# Nanobody replacements against a DUF302 domain-containing protein

A tryptophan on a strand is the landmark of this site on the target, a DUF302 domain-containing protein from Gammaproteobacteria. The site also takes in loops and helices that mix nonpolar and acidic side chains.

Target sequence: MNLPKPGKGAFFLTALLLSTLVLPASPGWTQTLPKPEVVGSSWVYKTQGLYHNVRDDLVQAIQDEGLVISYTAHLASMLRRTADATGAKKQVYENAESLLFCSAELTYELTLSNPHNITLCPYSISIYTLSETPDTVNLSIRAPELEQADYAAVHQLLEQIIAGTLSW

Starting nanobody: QVQLQESGGGLVQAGGSLRLSCAASGSTSSILAMGWYRQAPGKEREQVAGITSFGSTLYADSVKGRFTISRDNDTVYLQMNSLKPEDTAVYYCAAAAPIPGSRYVAKEYWGQGTQVTVSS

Computed backbone of the complex, before any changes:
């Protein structure tokens, strides 16, 4: 009894197995990341780590989207510098910054559709540590207004950047 | 183009439960977010719950702890527990998805609505 040569049969079986193995495991419009804590007008994503390491990961994630950070608001240092003038008695943050950026392509399309969408730019992600929990790094964005469909694309970009930050 | 079809509405006694379903069809891979809105007679339409493409959820304060939005592929569900007469409304499924020819400019797509009536 002559056994068939394995190359022909293995090729067909390999092709079928490769087809089943390479099928996407997840739907194309869904990705997972830790669920945010919803606090008032903010969605807050938390991670454990050193502030500057998470901040560097955030900057890299923004740059990986082909975006340029146009401005950084240094909120913790501003609050420290103004504490005497405002009568502030507590230091809320150990570190706190807001990174502001735009996508030229996204902004062009949104403003072509409706020129008053200019108010959606710049986008921002805030990164901060509370004085009480300095090893917990918070990444936050404003809560979305899902009734405004143009904002949904901005919100998806923001969640994509946060997911990229937390995947390091 | 996205089409949305709601189901699961009906009449229920206060304290009861209903589960709404919204089946999306068409260009569903481009959907950015889906959600549920409601409109009671004489009131403005209000958002009840939403879910993003990353699975993040939000709820109106009036339904937190009682309603749960979830998603399975192209179908979004609203589990409504501990129903109250003030939950009586037409419930609409909505989705945000890009318009044809655009990556970023989106439009809201709406279902026809399903009536939920909570009797005392």
């Amino acid at each position: 009894m002559n056994l068939p040569k394995p190359g022909k049969g293995a090729f067909f079986l390999t092709a079928l197995l490769l087809s089943t193995l390479v099928l996407p495991a997840s739907p194309g419009w869904t990705q997972t990341l830790p669920k945010p804590e919803v606090v008032g007008s903010s969605w807050v994503y938390k991670t454990q780590g050193l502030y500057h390491n998470v901040r560097d990961d955030l900057v890299q994630a923004i740059q990986d989207e082909g975006l340029v950070i146009s401005y950084t608001a240094h909120l913790a240092s501003m609050l420290r510098r103004t504490a005497d003038a405002t009568g502030a008695k507590k230091q809320v943050y150990e570190n706190a910054e807001s990174l502001l950026f735009c996508s030229a392509e996204l902004t062009y399309e949104l403003t072509l559709s409706n020129p008053h969408n200019i108010t959606l730019c710049p986008y921002s992600i805030s990164i901060y540590t509370l004085s009480e929990t300095p090893d917990t790094v918070n990444l936050s964005i404003r809560a979305p207004e899902l009734e405004q469909a143009d904002y949904a694309a901005v919100h998806q970009l923001l969640e994509q950047i946060i997911a990229g930050t937390l995947s390091w | 183009q996205v089409q949305l079809q709601e189901s699961g509405g009906g009449l229920v006694q206060a304290g009861g439960s209903l589960r709404l379903s919204c089946a999306a069809s068409g260009s569903t891979s481009s959907i950015l977010a889906m959600g549920w809105y409601r409109q009671a007679p004489g009131k403005e339409r209000e958002q009840v719950a939403g879910i993003t493409s990353f699975g993040s959820t939000l709820y109106a304060d009036s339904v937190k702890g009682r309603f749960t939005i979830s998603r399975d592929n192209d179908t979004v569900y609203l589990q409504m527990n501990s129903l109250k007469p003030e939950d009586t409304a037409v419930y609409y499924c909505a989705a945000a998805a890009p318009i044809p020819g655009s990556r970023y400019v989106a439009k809201e797509y709406w279902g026809q609505g399903t009536q939920v009536t909570v009797s005392s």

All structures here are predicted, and every binding outcome is computed from them rather than measured. Each step modifies the current lead, initially the starting nanobody.

## Step 1: Phe54Ser/Leu58Ile

If the binder takes on Phe54Ser/Leu58Ile, its predicted engagement with the target is greatly impaired. In CDR2, Phe54 lies against the target's Gln31, Leu33, Glu159, Gln160 and Ala163, and Leu58 against its Trp43 and Leu146. The variant cannot be placed reliably. Losing the ring is a plausible cause, but the two replacements are not separated.

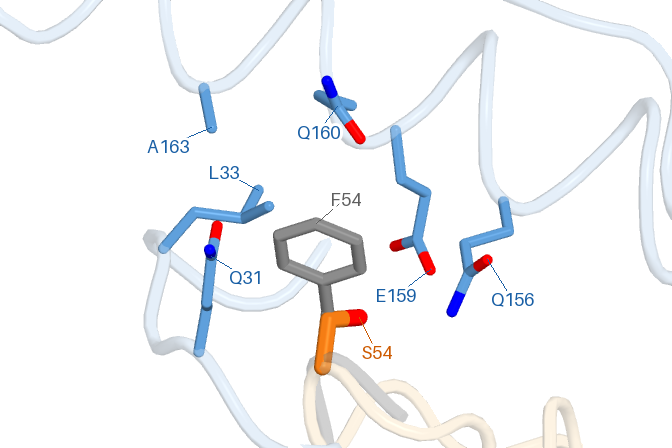
Phe54Ser, laid onto the earlier pose, is shown with the old side chain gray, the new one orange and target residues including Leu33, Glu159 and Ala163 blue. These views use one predicted model apiece and draw its polar contacts as dashes; the description keeps to bonds found in a majority of the models.

## Step 2: Ser53Tyr/Tyr104Asn

Ser53Tyr/Tyr104Asn is expected to render the binder far less potent than the current lead. Ser53 in CDR2 hydrogen-bonds to target Gln156, while Tyr104 in CDR3 covers target Glu105, Leu106, Glu109 and Ala153. No dependable pose emerges afterward, so crowding at 53 and lost aromatic surface at 104 are both possible causes.

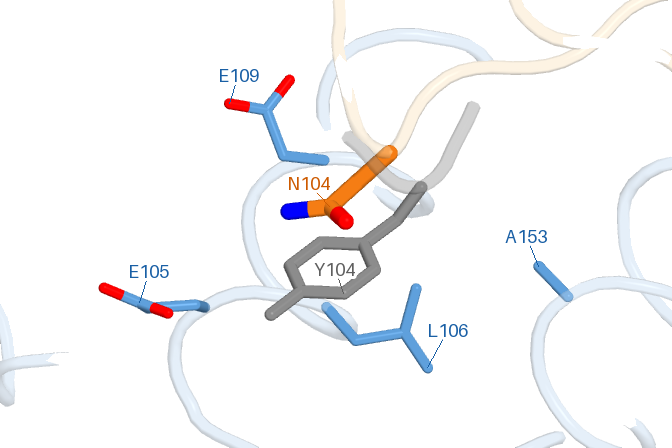
Tyr104Asn is shown with target Glu105, Leu106, Glu109 and Ala153.

## Step 3: Leu58Ala/Glu108Leu

Introduce Leu58Ala/Glu108Leu and what you get is a predicted improvement in binding. Ala58 keeps contact with target Trp43 but gives up Leu146. In CDR3, Leu108 meets target Glu147 as the glutamate did, presumably without the repulsion between two acids. Both replacements are carried forward.

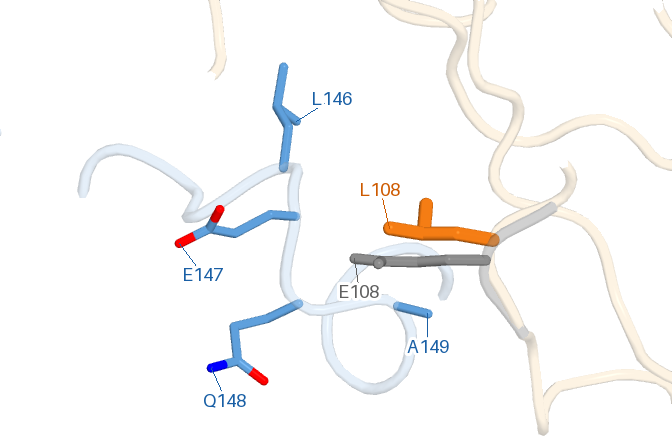
Glu108Leu is shown with target Leu146, Glu147, Gln148 and Ala149.

## Step 4: Thr52Val/Ser53Tyr

According to the prediction, the Thr52Val/Ser53Tyr variant binds far worse than the current lead. Valine in CDR2 still touches target Trp43 but lacks the hydroxyl that bonds to Glu159. Tyr53 trades the hydrogen bond to target Gln156 for one to the Gly28 backbone. The binder's Ser56 also loses its bond to Glu159, and its Ala58 leaves Trp43, suggesting a disturbed loop.

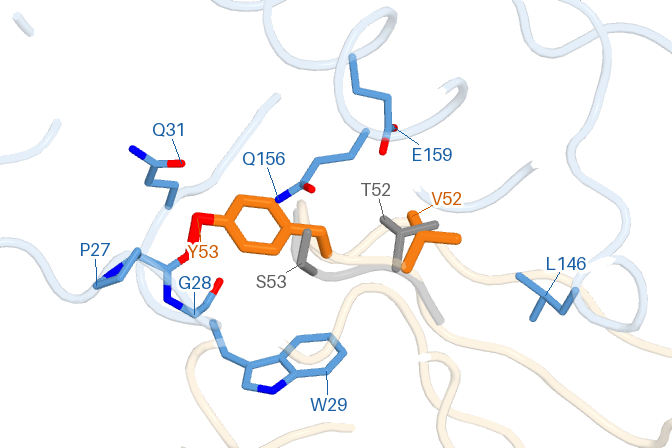
Thr52Val/Ser53Tyr is shown with target residues including Gly28, Gln156 and Glu159.

## Step 5: Phe54His

Phe54His is predicted to impair binding. Histidine gains a backbone hydrogen bond with target Leu33 and stays against Glu159 and Gln160, but loses Gln31 and Ala163. A smaller, more polar ring seems to cover this patch less well.

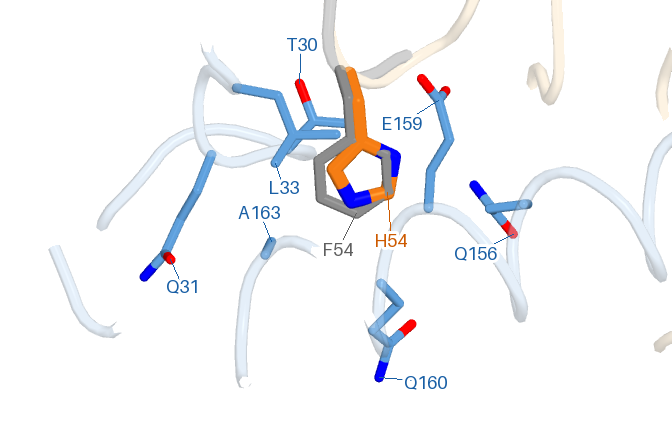
Phe54His is shown with target residues including Gln31, Leu33 and Ala163.

## Step 6: Ser53Glu

The binder with Ser53Glu is a much weaker predicted hit than the current lead. Glutamate keeps the hydrogen bond to target Gln156 and also rests against that residue, so the contacts do not explain the drop. Added bulk, or added negative charge near an acidic helix, may be responsible.

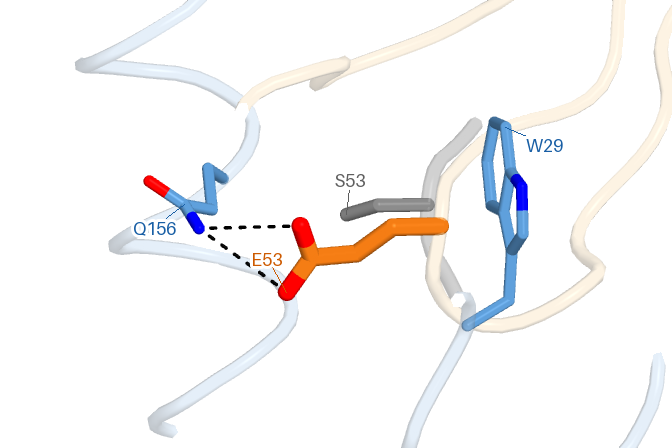
Ser53Glu is shown with target Trp29 and Gln156.

## Step 7: Leu32Thr/Ile51Leu

If the binder takes on Leu32Thr/Ile51Leu, its modelled engagement is severely impaired. Leu32 in CDR1 sits on target Ala152, Ala153 and Gln156, whereas Ile51 in CDR2 only grazes target Leu146. The variant's placement is uncertain. Threonine may be too short and polar for the alanine patch, though an effect of Leu51 cannot be excluded.

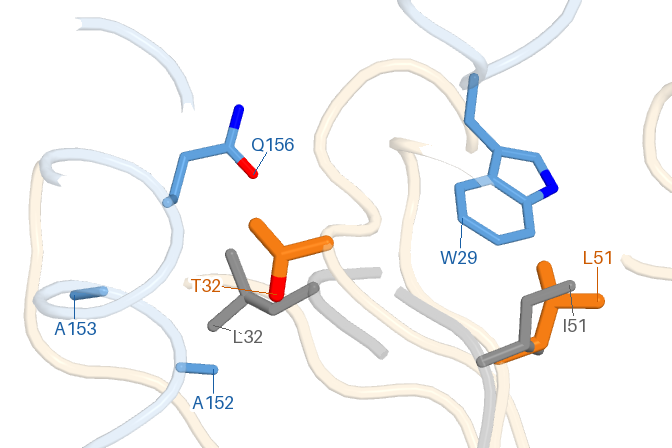
Leu32Thr/Ile51Leu is shown with target Trp29, Ala152, Ala153 and Gln156.

## Step 8: Phe54Trp

Phe54Trp is expected to render the binder less potent than the current lead. Tryptophan retains target Leu33, Glu159, Gln160 and Ala163 and loses Gln31. With a smaller and a larger ring both falling short, fit appears to matter more than aromatic character alone.

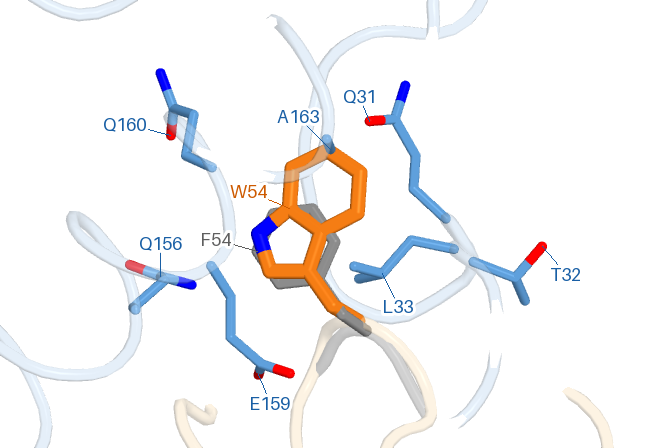
Phe54Trp is shown with target residues including Leu33, Gln160 and Ala163.

## Step 9: Ser53Asn/Phe54Leu

Introduce Ser53Asn/Phe54Leu and you get a decline in computed binding. Asn53 loses the hydrogen bond to target Gln156, and the binder's Leu32 also slips off that residue. Leu54 misses target Gln31 and Ala163, as histidine does. Either replacement could account for the decline.

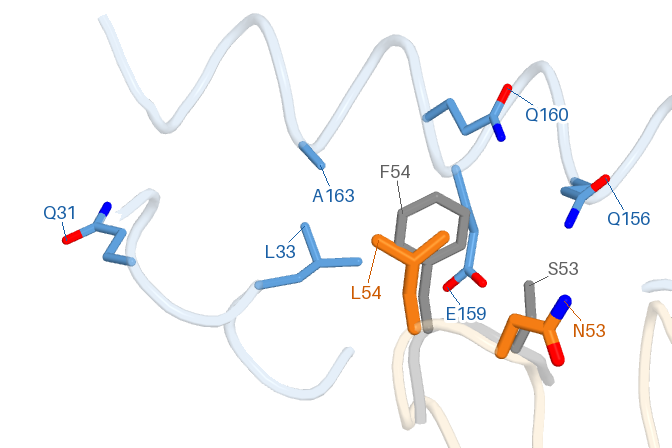
Ser53Asn/Phe54Leu is shown with target residues including Gln31, Gln156 and Ala163.

## Step 10: Ala33Met

According to the prediction, the Ala33Met variant binds better than the current lead. Alanine at this CDR1 position makes no lasting contact, while methionine reaches target Pro144, Leu146 and Ala152. Its flexible, nonpolar chain apparently fills unused space.

The binder's framework joins in: Tyr37 touches target Leu146 and hydrogen-bonds to the Glu147 backbone, and Arg45 forms a salt bridge with that glutamate. Met33 is carried forward.

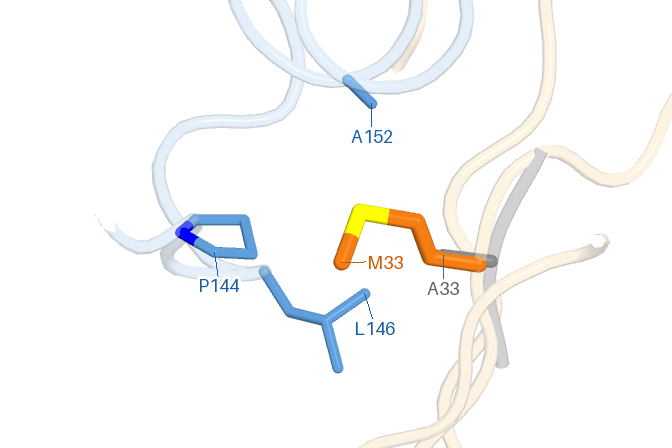
Ala33Met is shown with target Pro144, Leu146 and Ala152.

## Step 11: Met34Phe/Leu108Met

Met34Phe/Leu108Met is predicted to impair binding. Position 34 in CDR1 only brushes target Leu146 with either side chain, and Met108 meets target Leu146 and Glu147 just as leucine does. The contacts leave this result unexplained.

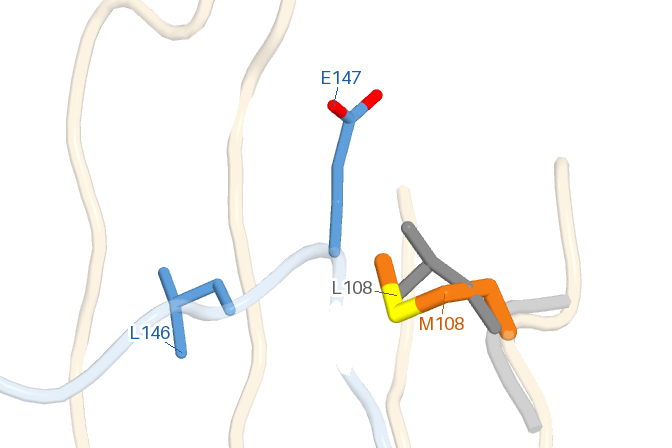
Leu108Met is shown with target Leu146 and Glu147.

## Step 12: Val105His

The binder with Val105His is, in the model, a hit comparable to the current lead. Valine in CDR3 rests on target Glu109, Leu110 and Ser113. Histidine drops Leu110 but hydrogen-bonds to Ser113, Asp150 and, through its backbone, Glu109.

The binder's Ala106 gains a backbone bond to target Asp150, while its Ser102 and Tyr104 lose bonds to target Glu109 and Glu105, respectively. Gains and losses seem to cancel, and Val105 stays.

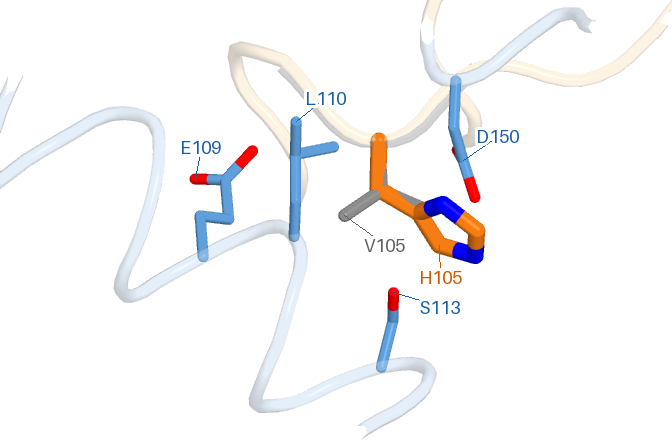
Val105His is shown with target Glu109, Leu110, Ser113 and Asp150.

## Step 13: Ala58Leu

If the binder takes on Ala58Leu, its predicted engagement is impaired. This reversal isolates part of step 3 and favors alanine in the current lead. Both side chains touch target Trp43, so the contacts offer no clear reason, though leucine may crowd the ring.

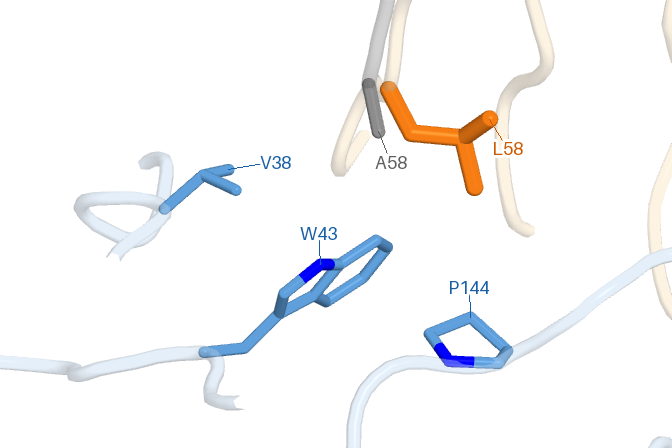
Ala58Leu is shown with target Val38, Trp43 and Pro144.

## Step 14: Met33Trp/Arg103Asn

Met33Trp/Arg103Asn is expected to render the binder far less potent than the current lead. Trp33 keeps target Leu146 and Ala152 but loses Pro144, and Asn103 in CDR3 gives up the arginine's salt bridges to target Glu105 and Glu109. The framework contacts from step 10 vanish, and new ones with target Trp29 do not compensate. Both the rigid ring and the lost positive charge could contribute.

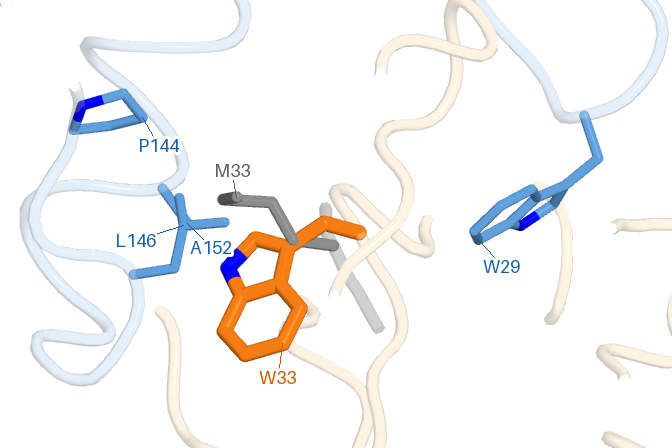
Met33Trp is shown with target Trp29, Pro144, Leu146 and Ala152.

## Step 15: Ile31Pro/Gly50Leu

Introduce Ile31Pro/Gly50Leu and you get an improvement in predicted binding. Position 31 in CDR1 has no persistent contact before or after. In CDR2, Leu50 reaches target Trp43 and Leu146, where glycine has no steady hold.

This nonpolar packing plausibly outweighs the loss of the binder's Gln47 contact with Leu146 and its Tyr104 backbone bond to target Glu109, although proline may also help by shaping its loop. Both replacements are carried forward.

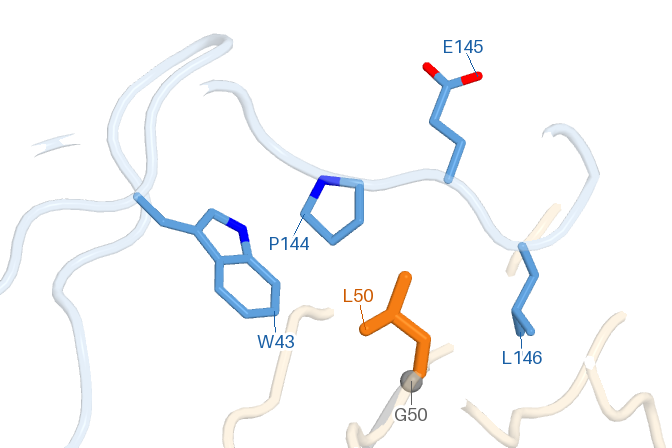
Gly50Leu is shown with target Trp43, Pro144, Glu145 and Leu146.

## Step 16: Leu32Phe/Thr57Ile

According to the prediction, the Leu32Phe/Thr57Ile variant binds about as well as the current lead. Phe32 keeps target Ala152 and Ala153 and adds Gln156, while position 57 in CDR2 remains at the fringe. Target Leu146 regains the binder's Gln47 but loses its Met33. The exchange appears even, and neither replacement is kept.

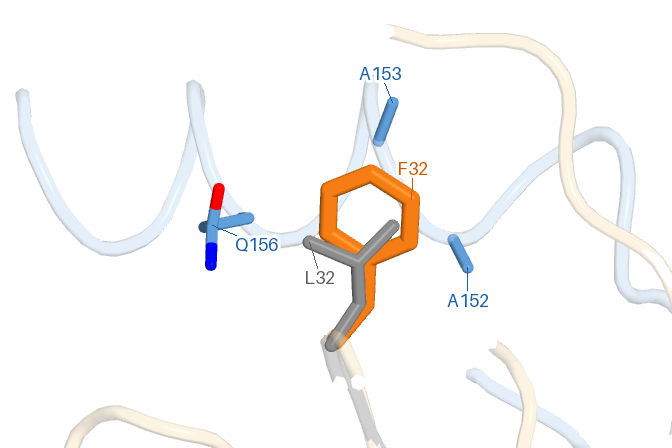
Leu32Phe is shown with target Ala152, Ala153 and Gln156.

## Final design: Ile31Pro/Ala33Met/Gly50Leu/Leu58Ala/Glu108Leu

The best design comes from step 15. It is predicted to bind far better than the starting nanobody, with a confidently modelled interface.

Final sequence: QVQLQESGGGLVQAGGSLRLSCAASGSTSSPLMMGWYRQAPGKEREQVALITSFGSTAYADSVKGRFTISRDNDTVYLQMNSLKPEDTAVYYCAAAAPIPGSRYVAKLYWGQGTQVTVSS

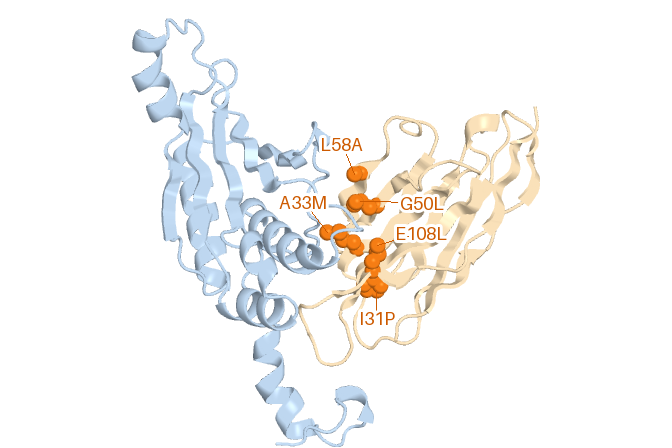
The final complex shows the target in pale blue and the binder in pale orange, with side chains that differ from the start as orange spheres.

## What this target wants from a binder

The predictions favor well-fitted nonpolar side chains around the target's Trp43, Pro144 and Leu146: methionine at binder position 33, a small alanine at 58 and leucine at 50, the last tested only alongside Pro31. Beside target Glu147, they favor a design with neutral Leu108 and polar contacts from framework Tyr37 and Arg45.

Along the helix bearing target Gln156 and Glu159, the favored binder keeps small hydroxyl side chains at 52, 53 and 56 and phenylalanine at 54. Position 32 appears to accept leucine or phenylalanine. Against the helix bearing target Glu105 and Glu109, the binder keeps Ser102 and Tyr104, and position 105 accepts valine or histidine.

Single replacements argue against glutamate at 53, histidine or tryptophan at 54, and leucine at 58. Paired ones caution, less directly, against other large residues at 53, tryptophan at 33, threonine at 32, and removing Thr52, Arg103 or Tyr104. A new hydrogen bond does not by itself promise better predicted binding, especially when existing contacts are lost in exchange.